Engineer: The target is 4-hydroxy-tetrahydrodipicolinate synthase from Pseudomonadota.

Target sequence: MTPEDTHEDFQLKGVYTAALTPLTADLGADLDLLAGHGRWLLDNGCDGLAVLGTTGEANSFSLDERLRILDGLAEAGIPGKKLMPGTGACALPDAIELTRKALDIGAAGVLMLPPFYYKNPSYEGLFAAYSEIIQKVGDDRLRVSLYHFPQMSGVPITYPLIERLLKEYPETVIGMKDSSGDFDNMSGAAKEFPGFAVLSGSDEFLLPLLEAGGAGCITACANVASVLAAEVYGGWLKGGDIQAVNEKLCAVRRVVCQFPLSTALKTLMARHSGNDAWLNIRPPLMPMNDADKEKLFRDFDAIGFQLPLAA

Starting binder: SDREYTPREKRILEAIARNKRIMAEFKQMIAEVAAEGESEANLNEIQNLAYDYYMTKEVVQQNELKLL

Modelled complex:
């Protein structure tokens, strides 16, 4: 136990899965299958679950549906300390309500995408949006990870904004998921802001980011390859020989990235589990056609990686 | 890849190269504005330039995927 562990503060580090949200046949969230998937991930090396993110199709769900998903995970017995729910929304009251719900179920922290409908907002406007959410939630338990995904959001999280948020909310703003694919940005943030937990959104950057002082990853590929990500992280901590494992993890990323991530990962889960419910997905995302499915399976199988069996 | 590129793929490669040069310009401009100080105008300009940089980066990434 380190000196920091003598405070009851959450430390954002390790391997988090950007968790898929399995759906029922009528395209609602399948809470039982989601909870089962969450437990499987936690049993197979995940330190936590980033539910209701991009991979989890959060922006295809209504506010009420997202609130119900959070309640359902708690009711299913998923420990709140293992959850990092996405609570960003374009409407500030929605982000506030989602963030309060995350705290009510005991979530360790939240992953907060900026309001993104209005592209390229001002620096002051972004700061004001985060300030409004943090102040209106008004809860000392709140821990926020920023979410830098500018190609998806159209709203970059710049270093001046990080610096301002850390200055004004030093107990609340704890880190950032960097999904930009810009290694200089994520490694630079880890160096510029000591104590600020930078997590890669891309598996190929997990090991080099750890080497640069980052905290770990929150990735989509961990839905099928959490054991590989966990081996890379654990081996980094202990100084093990992890080059072959890291190469397999990167290969999984390359194969899946040929296709829309949620769709491809659900297709892999359907085959692995024998449960075609995994194939359900909300438009505008669509199931894979047969040719893409065949290519996905061929390329994935060539990696030589076997998903863990369900308990 | 050592395969022969089609004329369409060659145009995609040229677009990638052009947009990478534009990205480098935006990155340089961010550094120049940051060196001028942290006025409100400069912080807003950094935000605008970062947007431009990452939108150009996305074009590069999508074009790179087309060559797989």
């Amino acid at each position: 136990m380190t000196p920091e562990d003598t405070h009851e503060d959450f430390q954002l580090k390790g391997v988090y899965t950007a968790a898929l949200t399995p759906l029922t046949a009528d395209l609602g969230a399948d809470l039982d299958l989601l909870a089962g998937h969450g437990r499987w991930l936690l049993d197979n090396g995940c330190d936590g679950l980033a539910v209701l993110g991009t991979t989890g199709e959060a922006n295809s769900f209504s506010l009420d549906e997202r609130l119900r998903i959070l309640d359902g995970l708690a009711e299913a017995g998923i420990p709140g300390k293992k959850l990092m729910p996405g609570t960003g929304a374009c409407a500030l009251p929605d982000a506030i309500e989602l963030t309060r719900k995350a705290l009510d179920i005991g979530a360790a922290g939240v992953l907060m995408l900026p309001p993104f409908y209005y592209k390229n907002p001002s620096y002051e406007g972004l700061f004001a949006a985060y300030s409004e959410i943090i102040q209106k939630v008004g809860d000392d338990r709140l821990r926020v990870s920023l979410y830098h995904f500018p190609q998806m959001s159209g709203v970059p999280i710049t270093y001046p904004l990080i610096e301002r948020l850390l200055k004004e909310y030093p107990e609340t703003v704890i880190g950032m998921k960097d999904s930009s694919g810009d290694f200089d940005n994520m490694s630079g943030a880890a160096k510029e802001f000591p104590g600020f937990a930078v997590l890669s959104g891309s598996d190929e950057f997990l090991l080099p980011l750890l080497e640069a002082g980052g905290a770990g990853c929150i990735t989509a590929c961990a839905n099928v390859a959490s054991v590989l990500a966990a081996e890379v992280y654990g081996g980094w901590l202990k100084g093990g020989d992890i080059q072959a494992v890291n190469e397999k993890l990167c290969a999984v990323r390359r194969v899946v990235c040929q296709f829309p991530l949620s769709t491809a990962l659900k297709t892999l889960m359907a085959r692995h589990s024998g449960n075609d419910a995994w194939l359900n997905i909300r438009p505008p995302l669509m199931p894979m056609n047969d040719a893409d499915k065949e290519k996905l399976f061929r390329d994935f199988d060539a990696i030589g990686f076997q998903l863990p069996l369900a308990a | 890849s050592d395969r022969e590129y089609t004329p369409r793929e060659k145009r995609i490669l040229e677009a990638i190269a052009r947009n990478k040069r534009i990205m480098a310009e935006f990155k340089q401009m961010i550094a120049e504005v940051a060196a001028e100080g942290e006025s409100e105008a400069n912080l807003n300009e950094i935000q605008n330039l970062a947007y431009d940089y990452y939108m150009t980066k996305e074009v590069v990434q999508q074009n790179e995927l087309k060559l797989l």

Analyst: Every structure and binding outcome here is computed rather than measured.

Engineer: Would the binder's Q47N variant be predicted to bind more weakly than the starting design, or more strongly?

Analyst: Probably neither; the predictions are roughly equal. Gln47, in the binder's second helix, hydrogen-bonds to the backbone of target Pro156. The shorter asparagine bonds to the backbone of target Pro121 instead and rests against Tyr123, apparently a fair exchange. The starting sequence remains the working design.

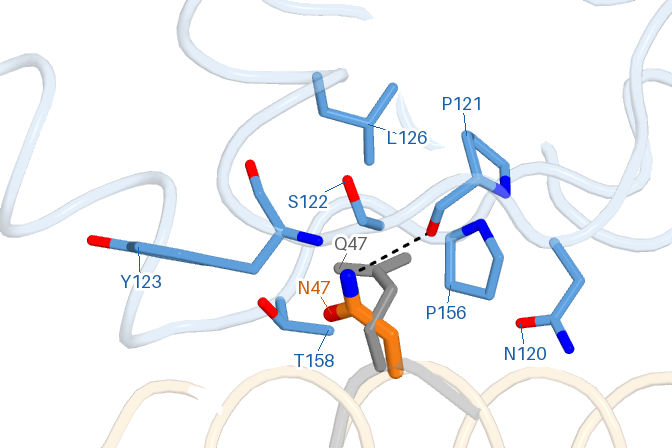
Q47N near target Pro121, Tyr123 and Pro156, with the old side chain gray, the new one orange and target residues blue. These views use one predicted model apiece and draw its polar contacts as dashes; the description keeps to bonds found in a majority of the models.

Engineer: Would I46V be a gain or a loss?

Analyst: Neither, by prediction. Isoleucine and valine at this second-helix position both just graze target Thr158, so the missing methyl group seems to matter little. Ile46 stays.

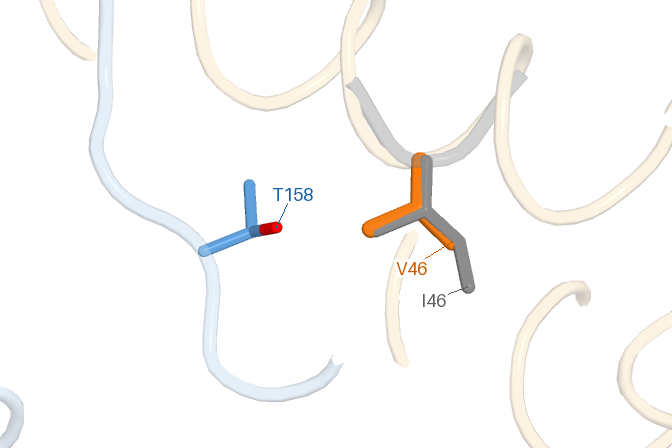
I46V beside target Thr158.

Engineer: Does N44L leave predicted affinity intact?

Analyst: No, predicted affinity drops sharply. Binder Asn44, early in the same helix, hydrogen-bonds to the backbone of target Tyr123. Leucine lies against target Ser122, but its side chain cannot hydrogen-bond, which likely explains the loss.

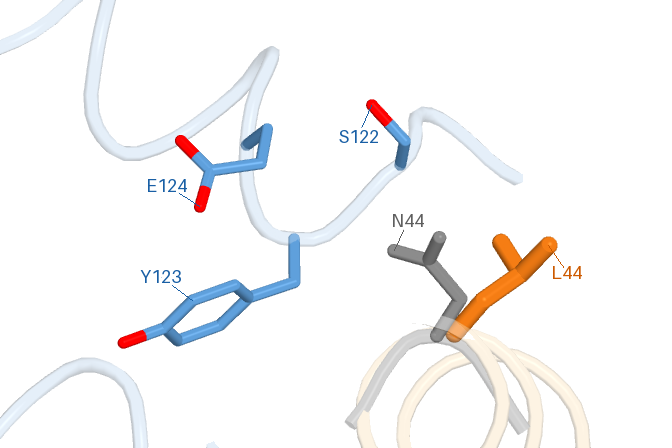
N44L with target Ser122, Tyr123 and Glu124.

Engineer: Does the M55I variant lose modelled affinity?

Analyst: Yes, it is predicted to be weaker. Farther along that helix, Met55 brushes target Pro150, Gln151 and Gly154, while isoleucine makes no consistent contact. A flexible, unbranched chain may reach this surface more easily.

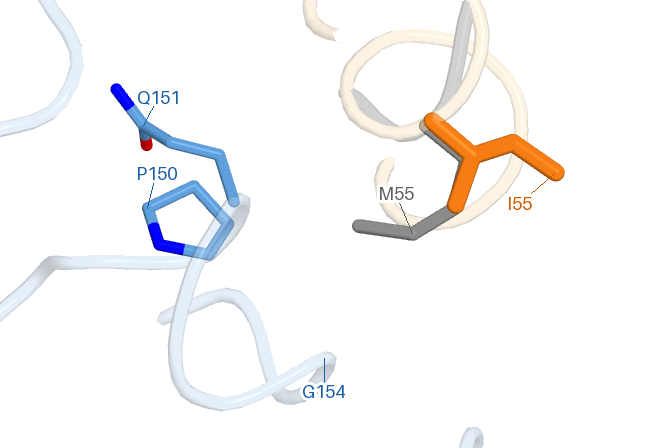
M55I near target Pro150, Gln151 and Gly154.

Engineer: Would Q47L be expected to bind more weakly than the working design, or more strongly?

Analyst: Much more weakly, by prediction. Leucine cannot supply glutamine's bond to the target's Pro156 backbone, and the prediction no longer settles on a reliable binding position. Since asparagine is tolerated, this spot seems to need a polar group that can engage the target's backbone.

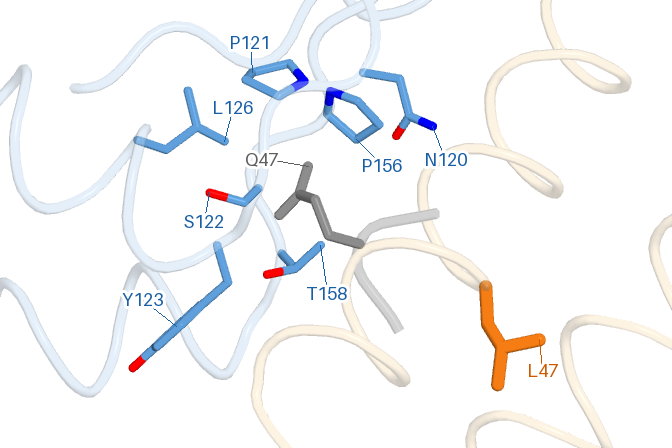
Q47L laid onto the earlier design's pose, near target Pro121, Tyr123 and Pro156.

Engineer: Is M55W a gain or a loss?

Analyst: A predicted loss. Like isoleucine, tryptophan gives up methionine's light touch on target Pro150, Gln151 and Gly154 and finds no lasting substitute. Extra bulk brings no extra interface, though such faint contacts only partly explain the drop.

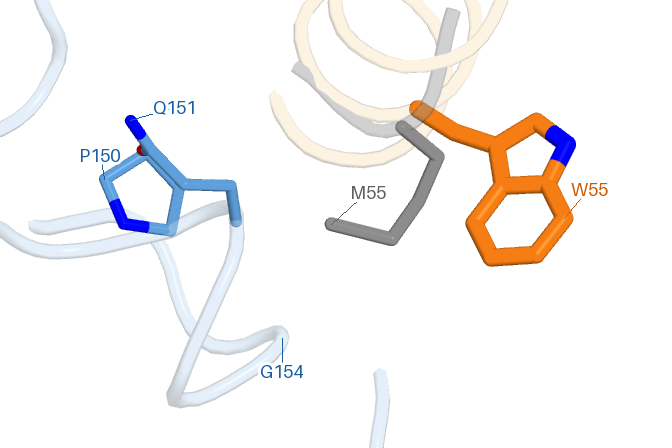
M55W near target Pro150, Gln151 and Gly154.

Engineer: Does Y54W preserve the binder's predicted affinity?

Analyst: No, computed affinity falls. Tyr54, on the second helix, nestles among target His148, Pro150, Pro156, Ser180 and Asp182, hydrogen-bonding to His148 and Asp182. Tryptophan keeps the packing and reaches target Asn185, but loses those bonds. The salt bridge from binder Lys27 to target Asp184 also goes, and new bonds from binder Gln47 and Gln61 apparently fail to compensate.

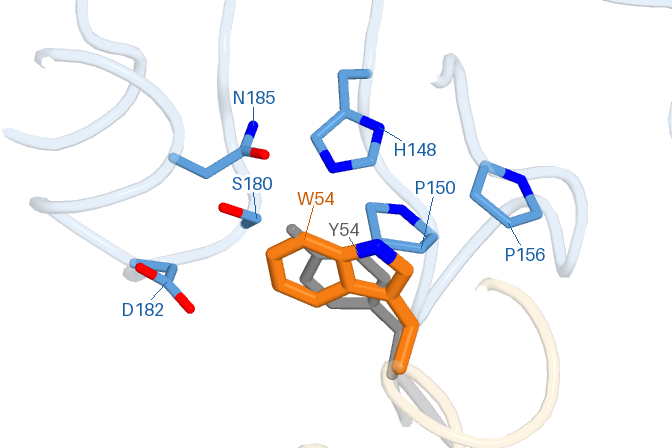
Y54W among target His148, Pro150, Pro156, Ser180, Asp182 and Asn185.

Engineer: Does the N44W variant lose computed affinity?

Analyst: Yes, a great deal in the prediction, which cannot place the binder with any certainty. Together with the leucine result, this suggests that a larger, hydrophobic side chain is a poor substitute for asparagine's bond to the backbone of target Tyr123.

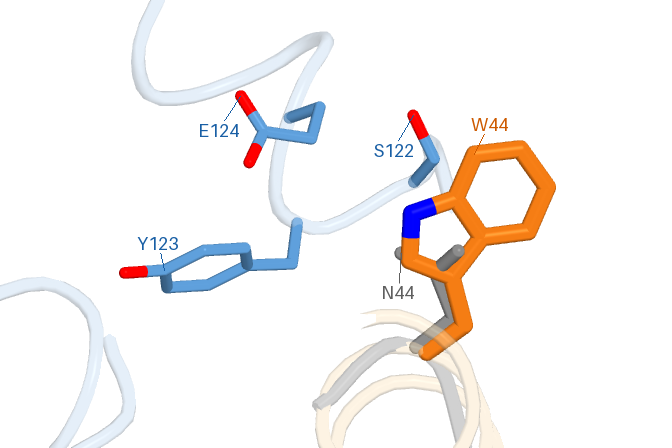
N44W laid onto the earlier design's pose, beside target Ser122, Tyr123 and Glu124.

Engineer: Would A50Y be predicted to bind more weakly or more strongly?

Analyst: More strongly, as modelled. Ala50, midway along the second helix, contacts only target Pro156. Tyrosine covers both Pro156 and Thr158 and hydrogen-bonds to the backbone of target Tyr159. Binder Tyr54 loses its own contact with Pro156, but filling this space with a ring and a polar tip seems to outweigh that. A50Y joins the working design.

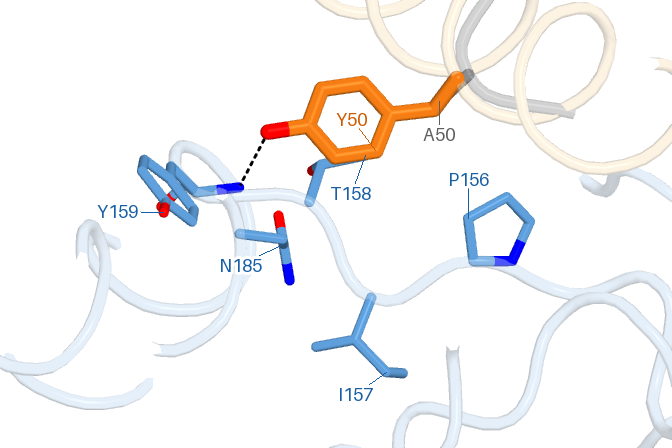
A50Y beside target Pro156, Thr158 and Tyr159.

Engineer: On that background, would Y54H be a gain or a loss?

Analyst: A large predicted loss. Histidine keeps the bond to target His148 and the contact with Pro150, but falls short of Ser180 and Asp182. Both histidine and tryptophan lose the bond to Asp182, so tyrosine's reach and hydroxyl group probably matter more than simply having a ring.

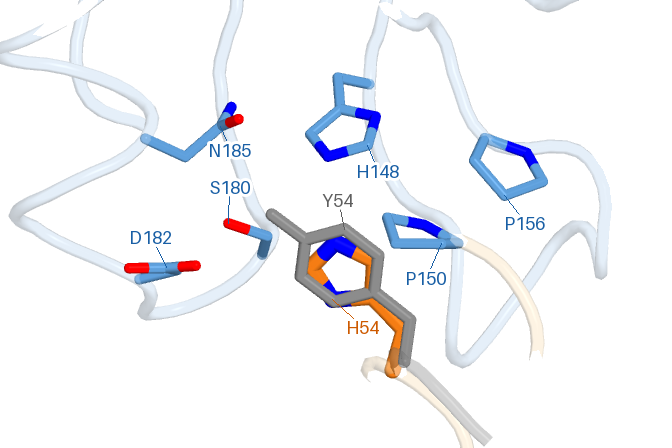
Y54H among target His148, Pro150, Ser180 and Asp182.

Engineer: Does Y51D leave expected affinity intact?

Analyst: No, modelled affinity drops steeply. Tyr51, also on the second helix, lies across target Asn120, Gly154 and Pro156, whereas aspartate touches only Pro156. Binder Asn48 also loses its hydrogen bond to Asn120, and binder Glu58 its contact with target Gln151. The broad ring probably covers these loops and steadies neighbouring contacts in a way a small charged group cannot.

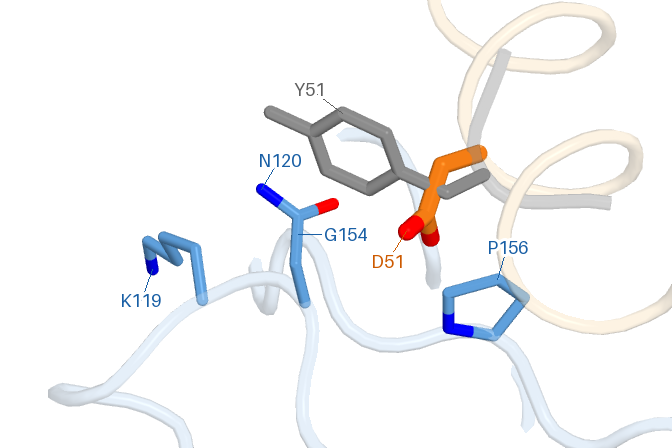
Y51D near target Lys119, Asn120, Gly154 and Pro156.

Engineer: Is the N44D variant predicted to lose affinity?

Analyst: No, it gains predicted affinity. Aspartate keeps asparagine's size and the bond to the backbone of target Tyr123. The contacts look unchanged, so they don't explain the gain, although a charged carboxylate may accept a backbone hydrogen bond more strongly than an amide does. N44D is carried forward alongside A50Y.

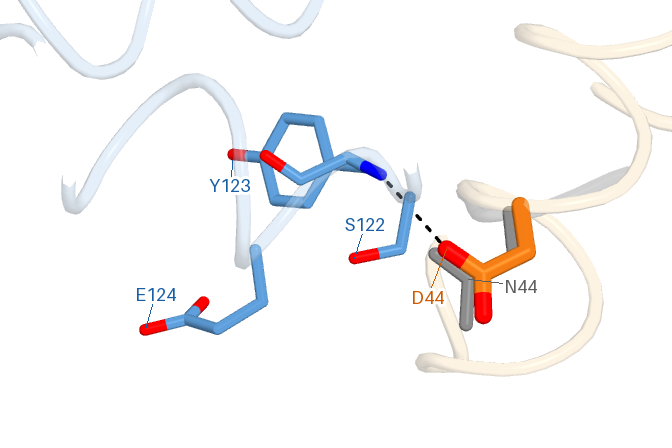
N44D with target Ser122, Tyr123 and Glu124.

Engineer: Would I46Y be expected to bind more weakly than this working design, or more strongly?

Analyst: Far more weakly, the prediction says. Binder Ile46 now sits against target Thr158 and Pro160, and tyrosine touches the same residues, so the contacts leave the drop unexplained. Given valine's earlier tolerance, the position may have room only for a compact side chain.

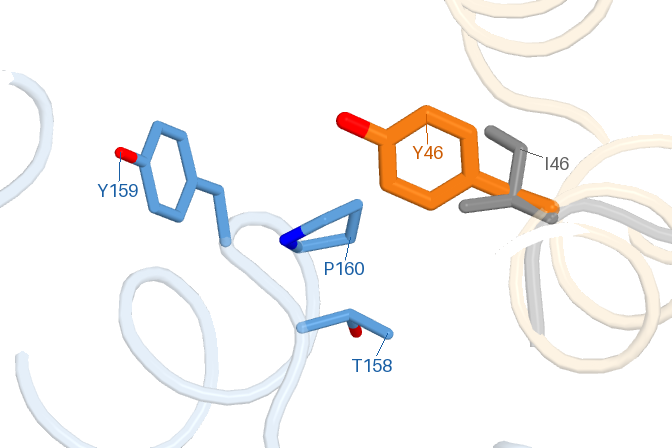
I46Y beside target Thr158, Tyr159 and Pro160.

Engineer: Would K57L be a gain or a loss?

Analyst: A gain, by prediction. Lys57, late in the second helix, hydrogen-bonds to the backbone of target Gly181 and leans on Asp182. Leucine only skims target Gln151, Ser180 and Asp182. However, binder Tyr54 gains a bond to target Asn185, and binder Gln61 bonds to Gln151 and the Ser180 backbone. The benefit may be indirect, with the shorter side chain letting its neighbours settle closer. K57L enters the working design.

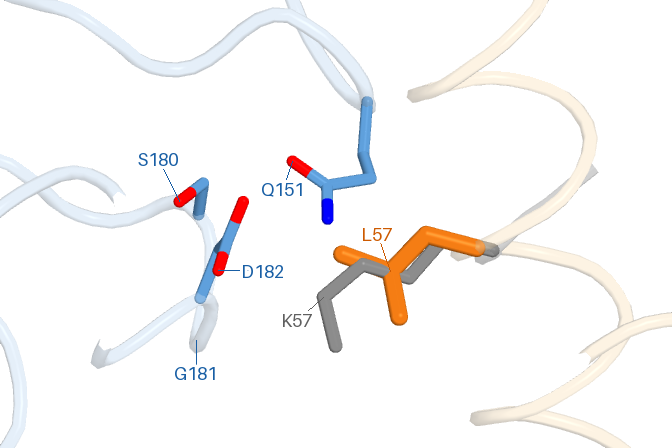
K57L near target Gln151, Ser180, Gly181 and Asp182.

Engineer: Does L43D keep modelled affinity intact?

Analyst: No, expected affinity drops. Leu43, near the start of the second helix, rests on target Tyr123 and Pro160. Aspartate touches both too, but a charge is probably ill suited to these largely nonpolar rings. Binder Glu40 also comes close to target Glu124, which may add repulsion. Leu43 stays.

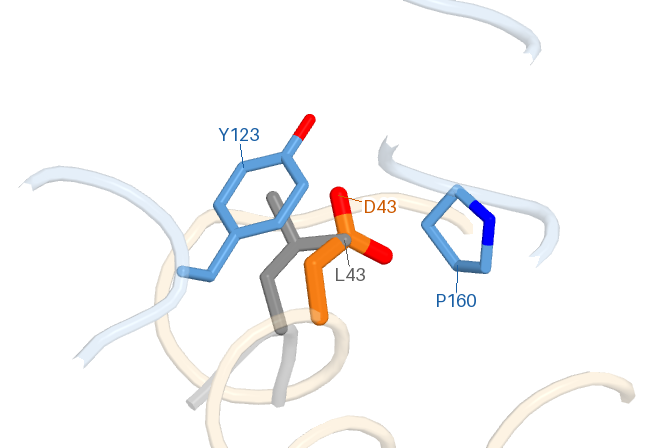
L43D against target Tyr123 and Pro160.

Engineer: Which design comes out best overall?

Analyst: The one carrying N44D+A50Y+K57L. It is predicted to bind far better than the start, with a confidently modelled interface.

Its sequence: SDREYTPREKRILEAIARNKRIMAEFKQMIAEVAAEGESEANLDEIQNLYYDYYMTLEVVQQNELKLL

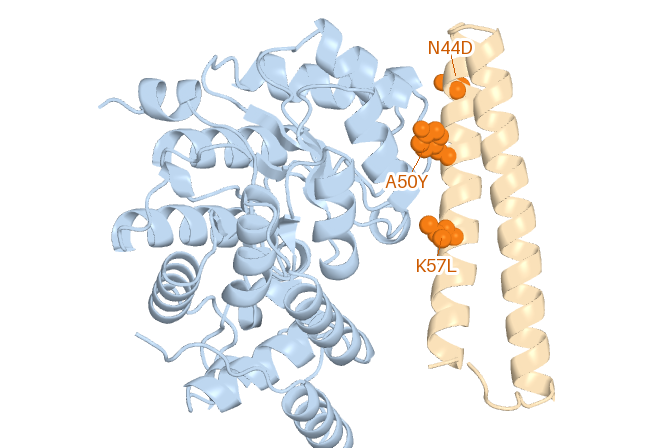
The whole final complex, with the target pale blue, the binder pale orange and the side chains that differ from the start as orange spheres.

Engineer: What does this target want from a binder?

Analyst: The predictions favor an interface carried mainly by the binder's second helix, with tyrosines at its centre. Binder Tyr50 covers target Pro156 and Thr158 and bonds to the Tyr159 backbone. Binder Tyr51 spreads over target Asn120 and Gly154, and binder Tyr54 bonds to target His148, Asp182 and Asn185.

They also favor polar side chains facing the target's exposed backbone: aspartate at binder position 44, and glutamine or asparagine at 47. Around these, the binder does best with leucine at 43, a compact aliphatic residue at 46, methionine at 55 and leucine rather than lysine at 57.

The choices to avoid, on these predictions, are hydrophobic replacements at 44 or 47, aspartate at 43 or 51, a bulky ring at 46, histidine or tryptophan at 54, and isoleucine or tryptophan at 55.